# Nanobody edits at the interface with the antiterminator Rof

The starting design is a 118-residue nanobody (VHH) modeled against Rof, a transcriptional antiterminator from Pseudomonadota. All structures and outcomes here are computed rather than measured, so every effect on binding is a prediction.

Target sequence: MIAGGAYQPIACAQHERLEFAVLRRIPLWLHYLAEDGQEHEASVMPLDVQTRQSGEWLVMRYADGSTGELRLDHLQYFEERPSAGGSDKI

Starting binder sequence: QVQLQESGGGLVQAGGSLRLSCAASGSASIIKVMGWYRQAPGKEREFVAAIARSGITDYADSVKGRFTISRDNAKNTVYLQMNSLKPEDTAVYYCAVLTTRSYQPVYWGQGTQVTVSS

The predicted pose of the binder on its target:
């Protein structure tokens, strides 16, 4: 029984995009499929990308300051987005 | 622990060139992304350029076409070739690296001064 339980690593290029975002301190806009079967969206600051025995993970900080982790095969889409309130051109 | 040592800074006239180096040493951590930030007096530290182990690069708009980042994976060393330098490039340049260490994934160097006179 493989359906729904087997995950594939994301493409190497996408993995590197996440790593760049960590070093550049660029917020990400994420779309991911949660355990409830619904798509969720969040703006996060990426803190690390880790390889673990269980897969590959994004460590991130939410807007409220809390931290979370997302296994990369649950991430459906992301893009680099500077925050509207983050005036890094200061 | 990872130690970063920048070198190659100095004083140069506008239009000139400098090459910065940053060597990473210490524990046997894998260095995933290496890059450069800079901070001018009275300003926030800003991104300059980064390079992945694969060789893919990213640049701040203000330096595109003038600066070239490269790395030597065998030496864990990143380079920044800075051409067509402007007085606005005057800053302390900091090396930054993303490592495989979960506890502290990003390390920073102590910085090297670049001064561009007009």
């Amino acid at each position: 029984m493989i359906a729904g339980g087997a995950y594939q690593p994301i493409a190497c290029a996408q993995h590197e995009r996440l790593e760049f975002a960590v070093l550049r301190r660029i917020p990400l806009w994420l779309h991911y499929l949660a355990e409830d079967g619904q798509e969720h969206e969040a703006s996060v600051m990426p803190l690390d990308v880790q390889t673990r025995q269980s897969g590959e993970w994004l460590v991130m900080r939410y807007a409220d300051g809390s931290t979370g982790e997302l296994r990369l095969d649950h991430l459906q889409y992301f893009e680099e987005r500077p925050s509207a309130g983050g005036s890094d051109k200061i | 622990q990872v130690q970063l040592q920048e070198s190659g800074g100095g004083l140069v006239q506008a239009g000139g060139s400098l090459r910065l180096s940053c060597a990473a040493s210490g524990s046997a951590s894998i260095i995933k992304v290496m890059g450069w930030y800079r901070q001018a007096p009275g300003k926030e530290r800003e991104f300059v350029a980064a390079i992945a182990r694969s060789g893919i690069t990213d640049y701040a708009d203000s330096v595109k076409g003038r600066f070239t980042i490269s790395r030597d994976n065998a030496k864990n060393t990143v380079y920044l070739q800075m051409n067509s330098l402007k007085p606005e490039d005057t800053a302390v340049y900091y090396c930054a690296v993303l490592t495989t260490r979960s506890y502290q994934p990003v390390y920073w160097g102590q910085g090297t001064q670049v001064t561009v006179s007009s």

Residues are numbered sequentially along each chain, not by an antibody scheme.

The nanobody sits mainly on a helical face of Rof. In CDR1, V33 lies against target E19, F20 and L23, while K32 touches target E19 and hydrogen-bonds to the backbone of target V49. In CDR2, A50, A52, I56 and D58 surround target F20, S54 hydrogen-bonds to target E16, and D58 forms a salt bridge with target R24. Framework residues Y37 and F47 also reach the region around target R24. In CDR3, L98 meets target E19 and V22, V106 meets target L23, and P105 rests on D48 in a neighboring target strand.

Each design is made from, and compared with, the best one so far, called the reference.

## 1. V106Y

With V106Y on the binder, predicted affinity matches that of the reference. In CDR3, valine touches target L23. Tyrosine keeps that contact, reaches target V22 and hydrogen-bonds to the backbone of target L23. The position evidently has room for a ring, but the added contacts bring no clear benefit, and V106 stays.

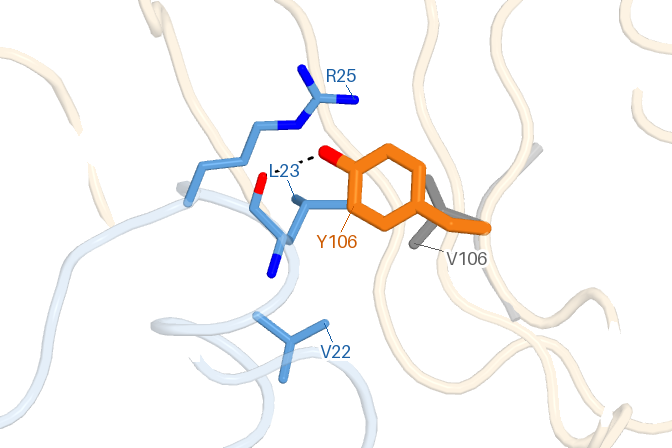
V106Y is shown with target V22, L23 and R25, with the old side chain in gray, the new one in orange and target residues in blue. Each close-up shows one of several predicted models, with close polar atoms joined by dashes; the text goes by what most predictions agree on, which may be fewer bonds.

## 2. K32L and I56T

Against Rof, the K32L/I56T variant is predicted to perform better than the reference. In CDR1, leucine keeps the contact with target E19 but gives up lysine's hydrogen bond to the backbone of target V49. In CDR2, threonine still lies against target F20 and adds a hydrogen bond to target E16. Its methyl and hydroxyl groups plausibly suit a spot between a ring and a carboxylate, although neither edit is tested alone. Both are carried forward.

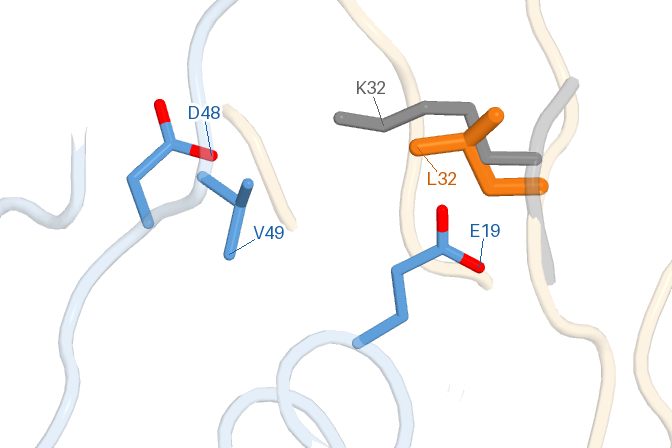
K32L is shown with target E19, D48 and V49.

## 3. V33S, D58L, R101V and P105K

Of the reference and the V33S/D58L/R101V/P105K variant, the better predicted binder is the reference. Serine at 33 hydrogen-bonds to target E19 but loses valine's contact with target L23. Leucine at 58 touches target F20 and R24 without the salt bridge. In CDR3, V101 and K105 make no lasting contact, where arginine grazed target D48 and proline rested on it.

Elsewhere, binder Q104 gains a backbone hydrogen bond to target D48 and V106 reaches target V22, while T56 leaves target F20. Thinner nonpolar cover on the helix may contribute to the decline, but no single edit can be blamed.

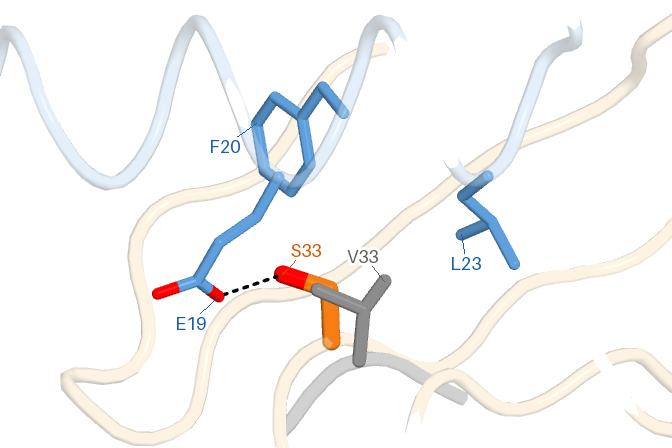
V33S is shown with target E19, F20 and L23.

## 4. D58Q

The D58Q variant appears, in the model, to bind Rof more strongly than the reference. Glutamine keeps this CDR2 position against target F20 and replaces the salt bridge to target R24 with a hydrogen bond. A neutral amide may be cheaper to strip of water beside an aromatic ring than a carboxylate is, while still pairing with arginine. Q58 joins the reference.

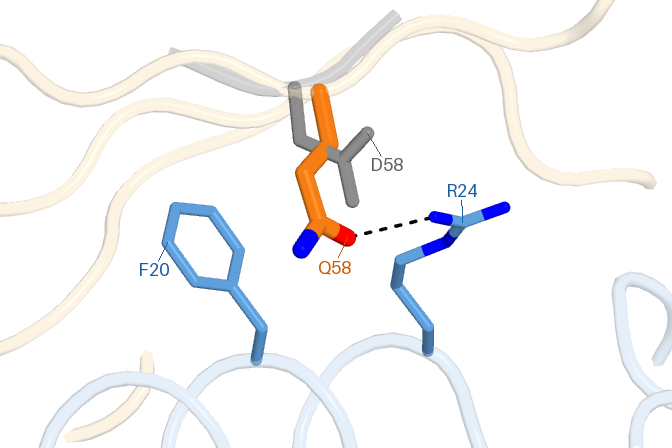
D58Q is shown with target F20 and R24.

## 5. A28P and Q58D

With A28P and Q58D, predicted affinity decreases relative to the reference. Position 28 in CDR1 makes no sustained contact as either alanine or proline. Aspartate at 58 restores the salt bridge with target R24 and stays against target F20. The decline agrees with the preference for glutamine in design 4, though an effect of proline on the loop cannot be excluded.

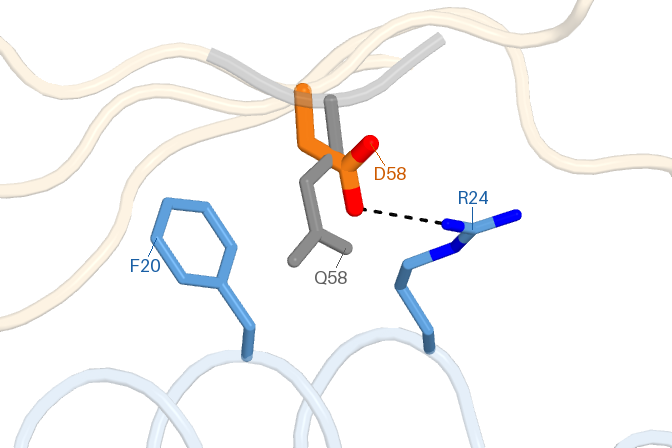
Q58D is shown with target F20 and R24.

## 6. G35V, S54R, L98R and V106S

The G35V/S54R/L98R/V106S variant is predicted to perform far worse than the reference. It yields no reliable complex, so only the old contacts can be read. G35 grazes target L23, S54 hydrogen-bonds to target E16, L98 lies on target E19 and V22, and V106 covers target L23. Putting charged or polar groups on the hydrophobic patch, or crowding position 35, could each be responsible.

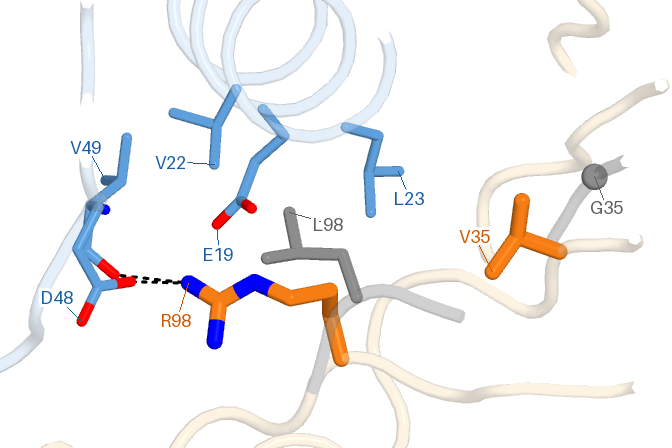
L98R and G35V are shown with target E19, V22, L23, D48 and V49.

## 7. G35D, T57A, L98G and P105L

Between the reference and the G35D/T57A/L98G/P105L variant, the prediction favors the reference by a wide margin. The variant's placement on Rof is uncertain. Glycine at 98 removes the side chain that met target E19 and V22, and aspartate at 35 would put a charge near target L23. Both are plausible costs, but they cannot be separated from replacing P105, which touched target D48, or T57, which had no regular partner.

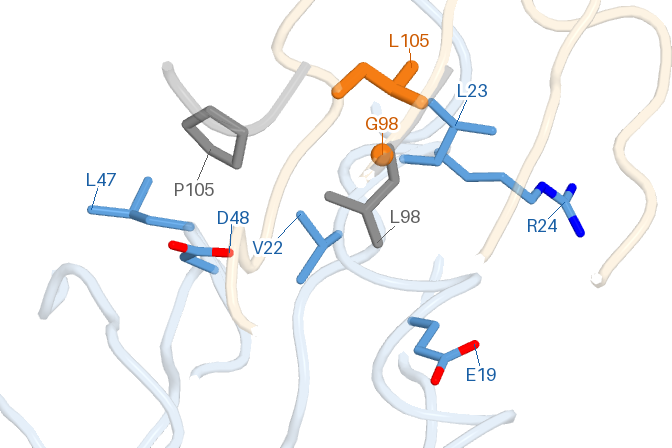
L98G and P105L, with the variant laid onto the earlier design's pose, are shown with target E19, V22, L23, R24, L47 and D48.

## 8. P105H

The P105H variant seems, by prediction, to bind less strongly than the reference. Proline touches only target D48, whereas histidine lies against target L47 and D48 and hydrogen-bonds to the backbone of the former and to the latter. Binder framework residue R45 loses its contact with target I90. The local gains do not explain the decline, and they show that added hydrogen bonds need not improve a design.

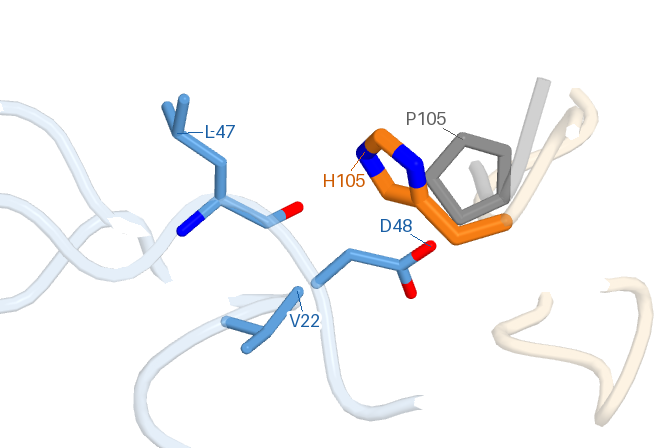
P105H is shown with target V22, L47 and D48.

## 9. G35P, R101N, S102G and P105V

With G35P, R101N, S102G and P105V, computed affinity falls below that of the reference. Proline at 35 presses on target L23, which glycine only brushed. G102 forms a backbone-to-backbone hydrogen bond with target T51, where serine lightly touched target D48 and Q50. Positions 101 and 105 both let go of target D48, although binder Q104 gains a backbone hydrogen bond to it.

On the helix, binder V33, A50 and L98 lose contact with target E19, F20 and V22, respectively. This loosening may outweigh the new bonds.

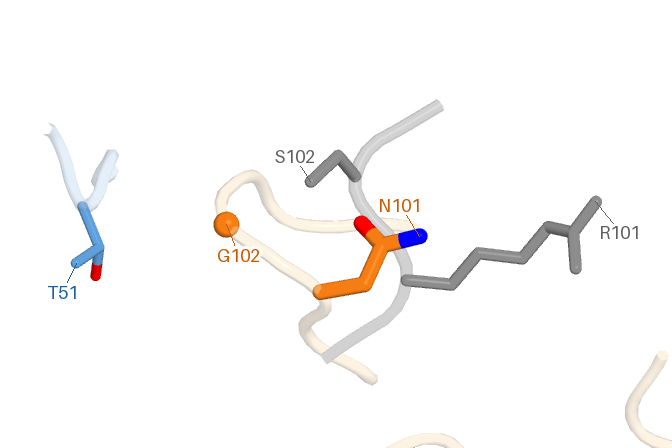
S102G and R101N, with the old binder laid onto the new pose, are shown with target T51.

## 10. L98Y

Against Rof, the L98Y variant is expected to perform on par with the reference. Tyrosine keeps leucine's contacts with target E19 and V22, adds target L23, and hydrogen-bonds to target D48 and the backbone of target V49. A ring tipped with a hydroxyl can thus span helix and strand, but the contacts do not explain why this brings no gain. L98 remains in the reference.

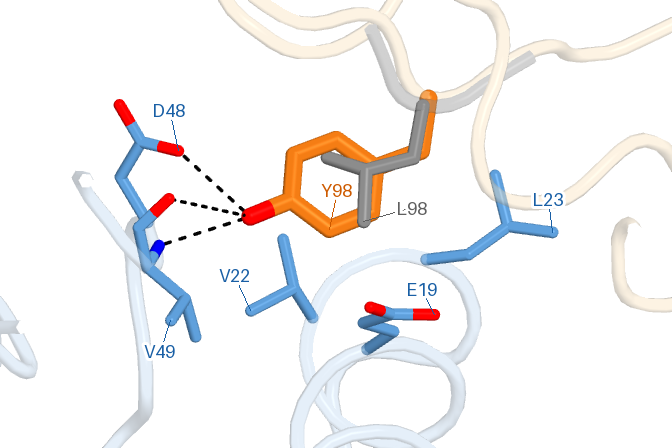
L98Y is shown with target E19, V22, L23, D48 and V49.

## 11. L32N, M34W, A52Y and Q58T

Of the reference and the L32N/M34W/A52Y/Q58T variant, the reference is by far the better predicted binder. No dependable binding mode emerges. In the reference, L32 touches target E19, M34 skims target L23, A52 fits against target E16 and F20, and Q58 engages target F20 and R24. Tyrosine may be too large for position 52, and tryptophan could disturb the nanobody's core, but neither effect is isolated.

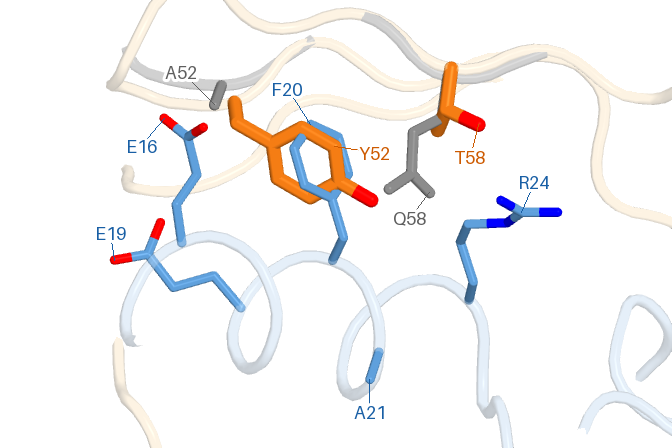
A52Y and Q58T, with the variant laid onto the earlier design's pose, are shown with target E16, E19, F20, A21 and R24.

## 12. P105Y

In the model, the P105Y variant seems to bind about as strongly as the reference. Tyrosine extends proline's contact with target D48 to target L47. Histidine reached the same residues and fared worse, so reaching them does not by itself decide the outcome. The reference keeps P105.

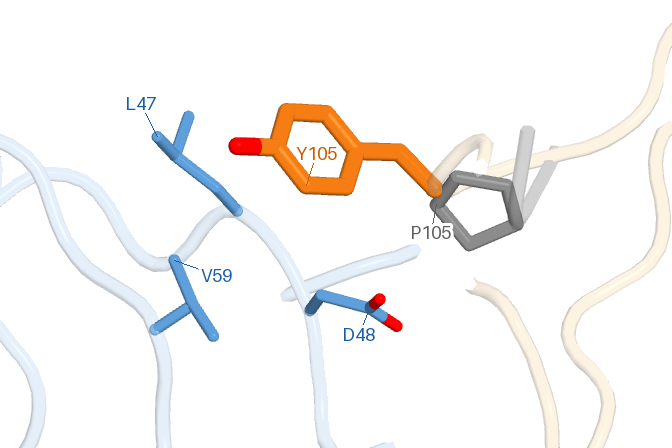
P105Y is shown with target L47, D48 and V59.

## 13. G35F, I51L, T56D and V97Y

With G35F, I51L, T56D and V97Y, predicted affinity drops far below that of the reference. The model cannot place this variant with confidence. In the reference, G35 and V97 lie at the fringe of target L23, I51 grazes target F20, and T56 contacts target F20 and hydrogen-bonds to target E16. Aspartate at 56 would face that glutamate with a like charge, and the two new rings may not fit.

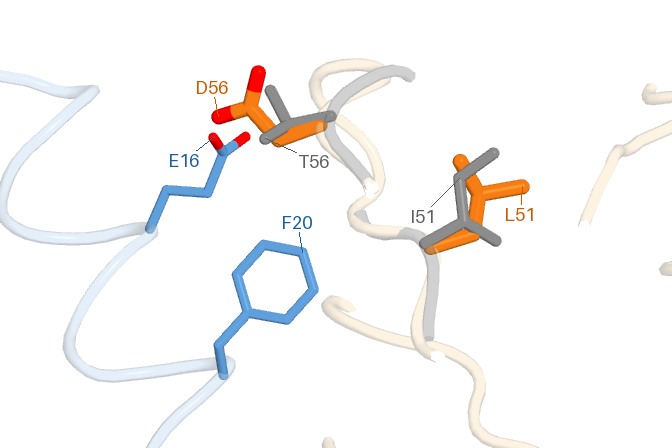
T56D and I51L, with the variant laid onto the earlier design's pose, are shown with target E16 and F20.

## 14. A52E

The A52E variant is predicted to perform far worse than the reference. This single CDR2 edit is enough to leave no well-defined complex. Alanine sits directly against target E16 and F20, so glutamate probably brings both too much bulk and a repelling charge into a tight space.

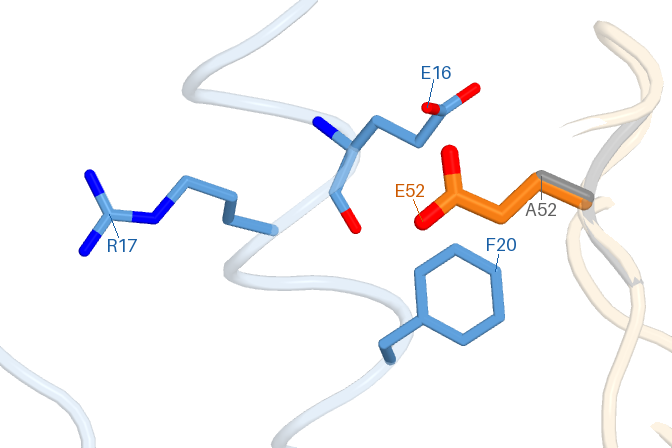
A52E, with the variant laid onto the earlier design's pose, is shown with target E16, R17 and F20.

## 15. A52T, L98Y, R101K and P105Y

Of the reference and the A52T/L98Y/R101K/P105Y variant, the better predicted binder is the variant. Threonine at 52, small and uncharged, keeps alanine's contacts with target E16 and F20 and adds a hydrogen bond to the glutamate. Y98 again spans the target's helix and strand, hydrogen-bonding to target D48 and the backbone of target V49, and Y105 covers target L47 and D48.

Where R101 only grazed target D48, K101 bonds to it through its own backbone, lies against target Q50 and hydrogen-bonds to the backbone of target T51. Binder T100 gains hydrogen bonds to target D48 and the V49 backbone, while binder R45 leaves target I90.

Each tyrosine was neutral alone, so the gain may come from T52, K101 or cooperation among the edits. All four are carried forward.

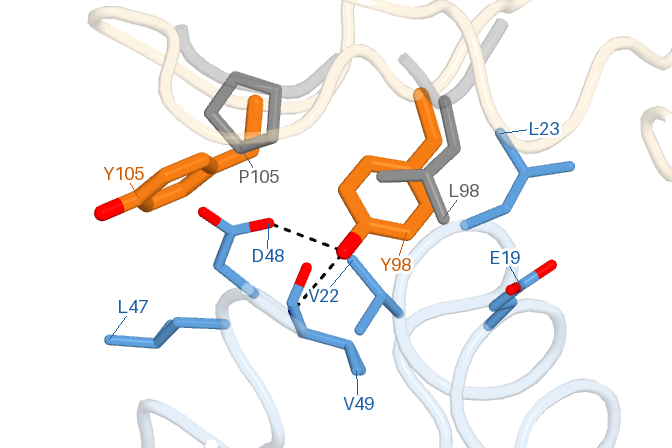
L98Y and P105Y are shown with target E19, V22, L23, L47, D48 and V49.

## 16. A50R, I51V, Y98D and Y105N

The A50R/I51V/Y98D/Y105N variant is expected to bind far less strongly than the reference. Its position on Rof is unresolved. Arginine replaces a small residue lying against target F20, and valine shortens I51, which only skims that ring. Aspartate at 98 would sit between the acidic target residues E19 and D48, while asparagine at 105 removes the ring covering target L47 and D48. Crowding, repulsion and lost packing are all possible causes.

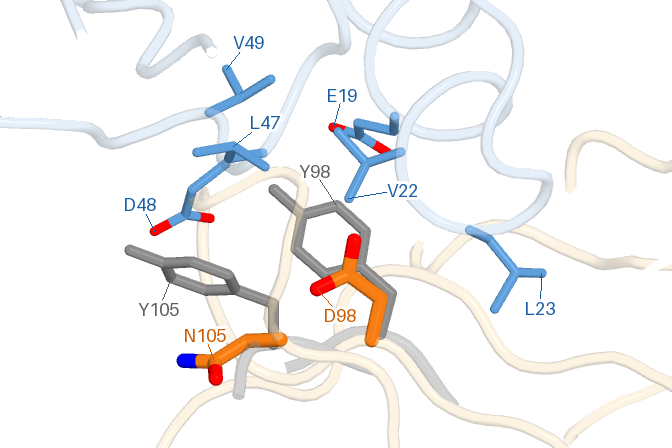
Y98D and Y105N, with the variant laid onto the earlier design's pose, are shown with target E19, V22, L23, L47, D48 and V49.

## 17. Y98L and Y105W

With Y98L and Y105W, predicted affinity decreases relative to the reference. Leucine retains target E19 and V22 but gives up target L23 and tyrosine's hydrogen bonds to the strand. Tryptophan leaves target L47 and D48 and finds no stable partner. Binder T100 loses its bonds to target D48 and V49, and K101 its backbone bond to target D48, although binder R45 regains target I90. The tyrosines therefore seem to help hold CDR3 on the strand, with their separate shares unknown.

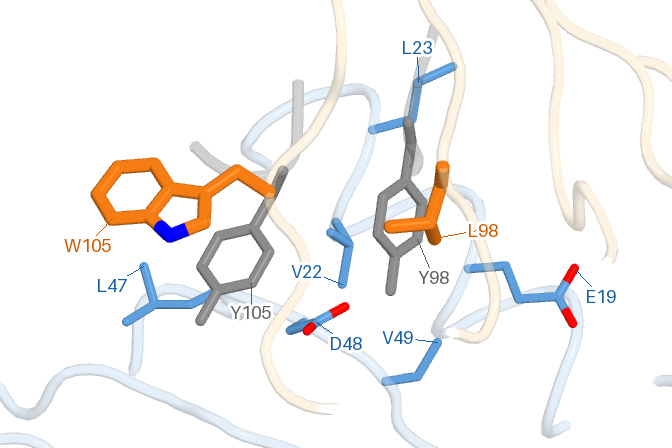
Y98L and Y105W are shown with target E19, V22, L23, L47, D48 and V49.

## The best design

Design 15 is the best overall, carrying K32L, A52T, I56T, D58Q, L98Y, R101K and P105Y. It is predicted to bind far better than the starting design, and its interface is modeled with confidence.

Final binder sequence: QVQLQESGGGLVQAGGSLRLSCAASGSASIILVMGWYRQAPGKEREFVAAITRSGTTQYADSVKGRFTISRDNAKNTVYLQMNSLKPEDTAVYYCAVYTTKSYQYVYWGQGTQVTVSS

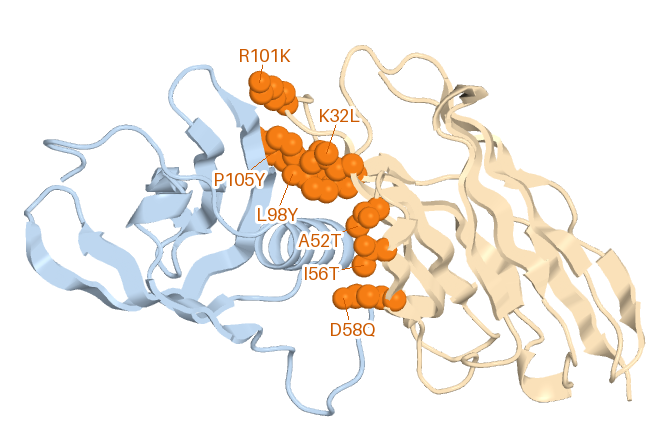
The whole final complex is shown with the target in pale blue, the binder in pale orange and the side chains that differ from the start as orange spheres.

## What Rof wants from a binder

On the helix, the predictions favor close nonpolar packing with neutral hydrogen-bonding groups alongside. Binder L32, V33, A50 and V106 cover target E19, F20 and L23. Small hydroxyl side chains at 52, 54 and 56 surround target E16. At 58, glutamine is preferred to aspartate beside target F20 and R24.

On the strand from target L47 to T51, the predictions favor a CDR3 with tyrosines at 98 and 105, supported by hydrogen bonds from T100 and K101. Neither tyrosine helps as a lone edit. Binder framework residues Y37, E44, F47 and W108 complete the interface against the target loop from D88 to I90.

The clearest edits to avoid are glutamate at 52 and, less severely, histidine at 105. Evidence from combined edits also argues against acids at 56 or 98, bulky residues at 50 or 52, loss of the hydrophobic side chain at 98, and replacement of G35. An added hydrogen bond or salt bridge does not by itself signal stronger predicted binding.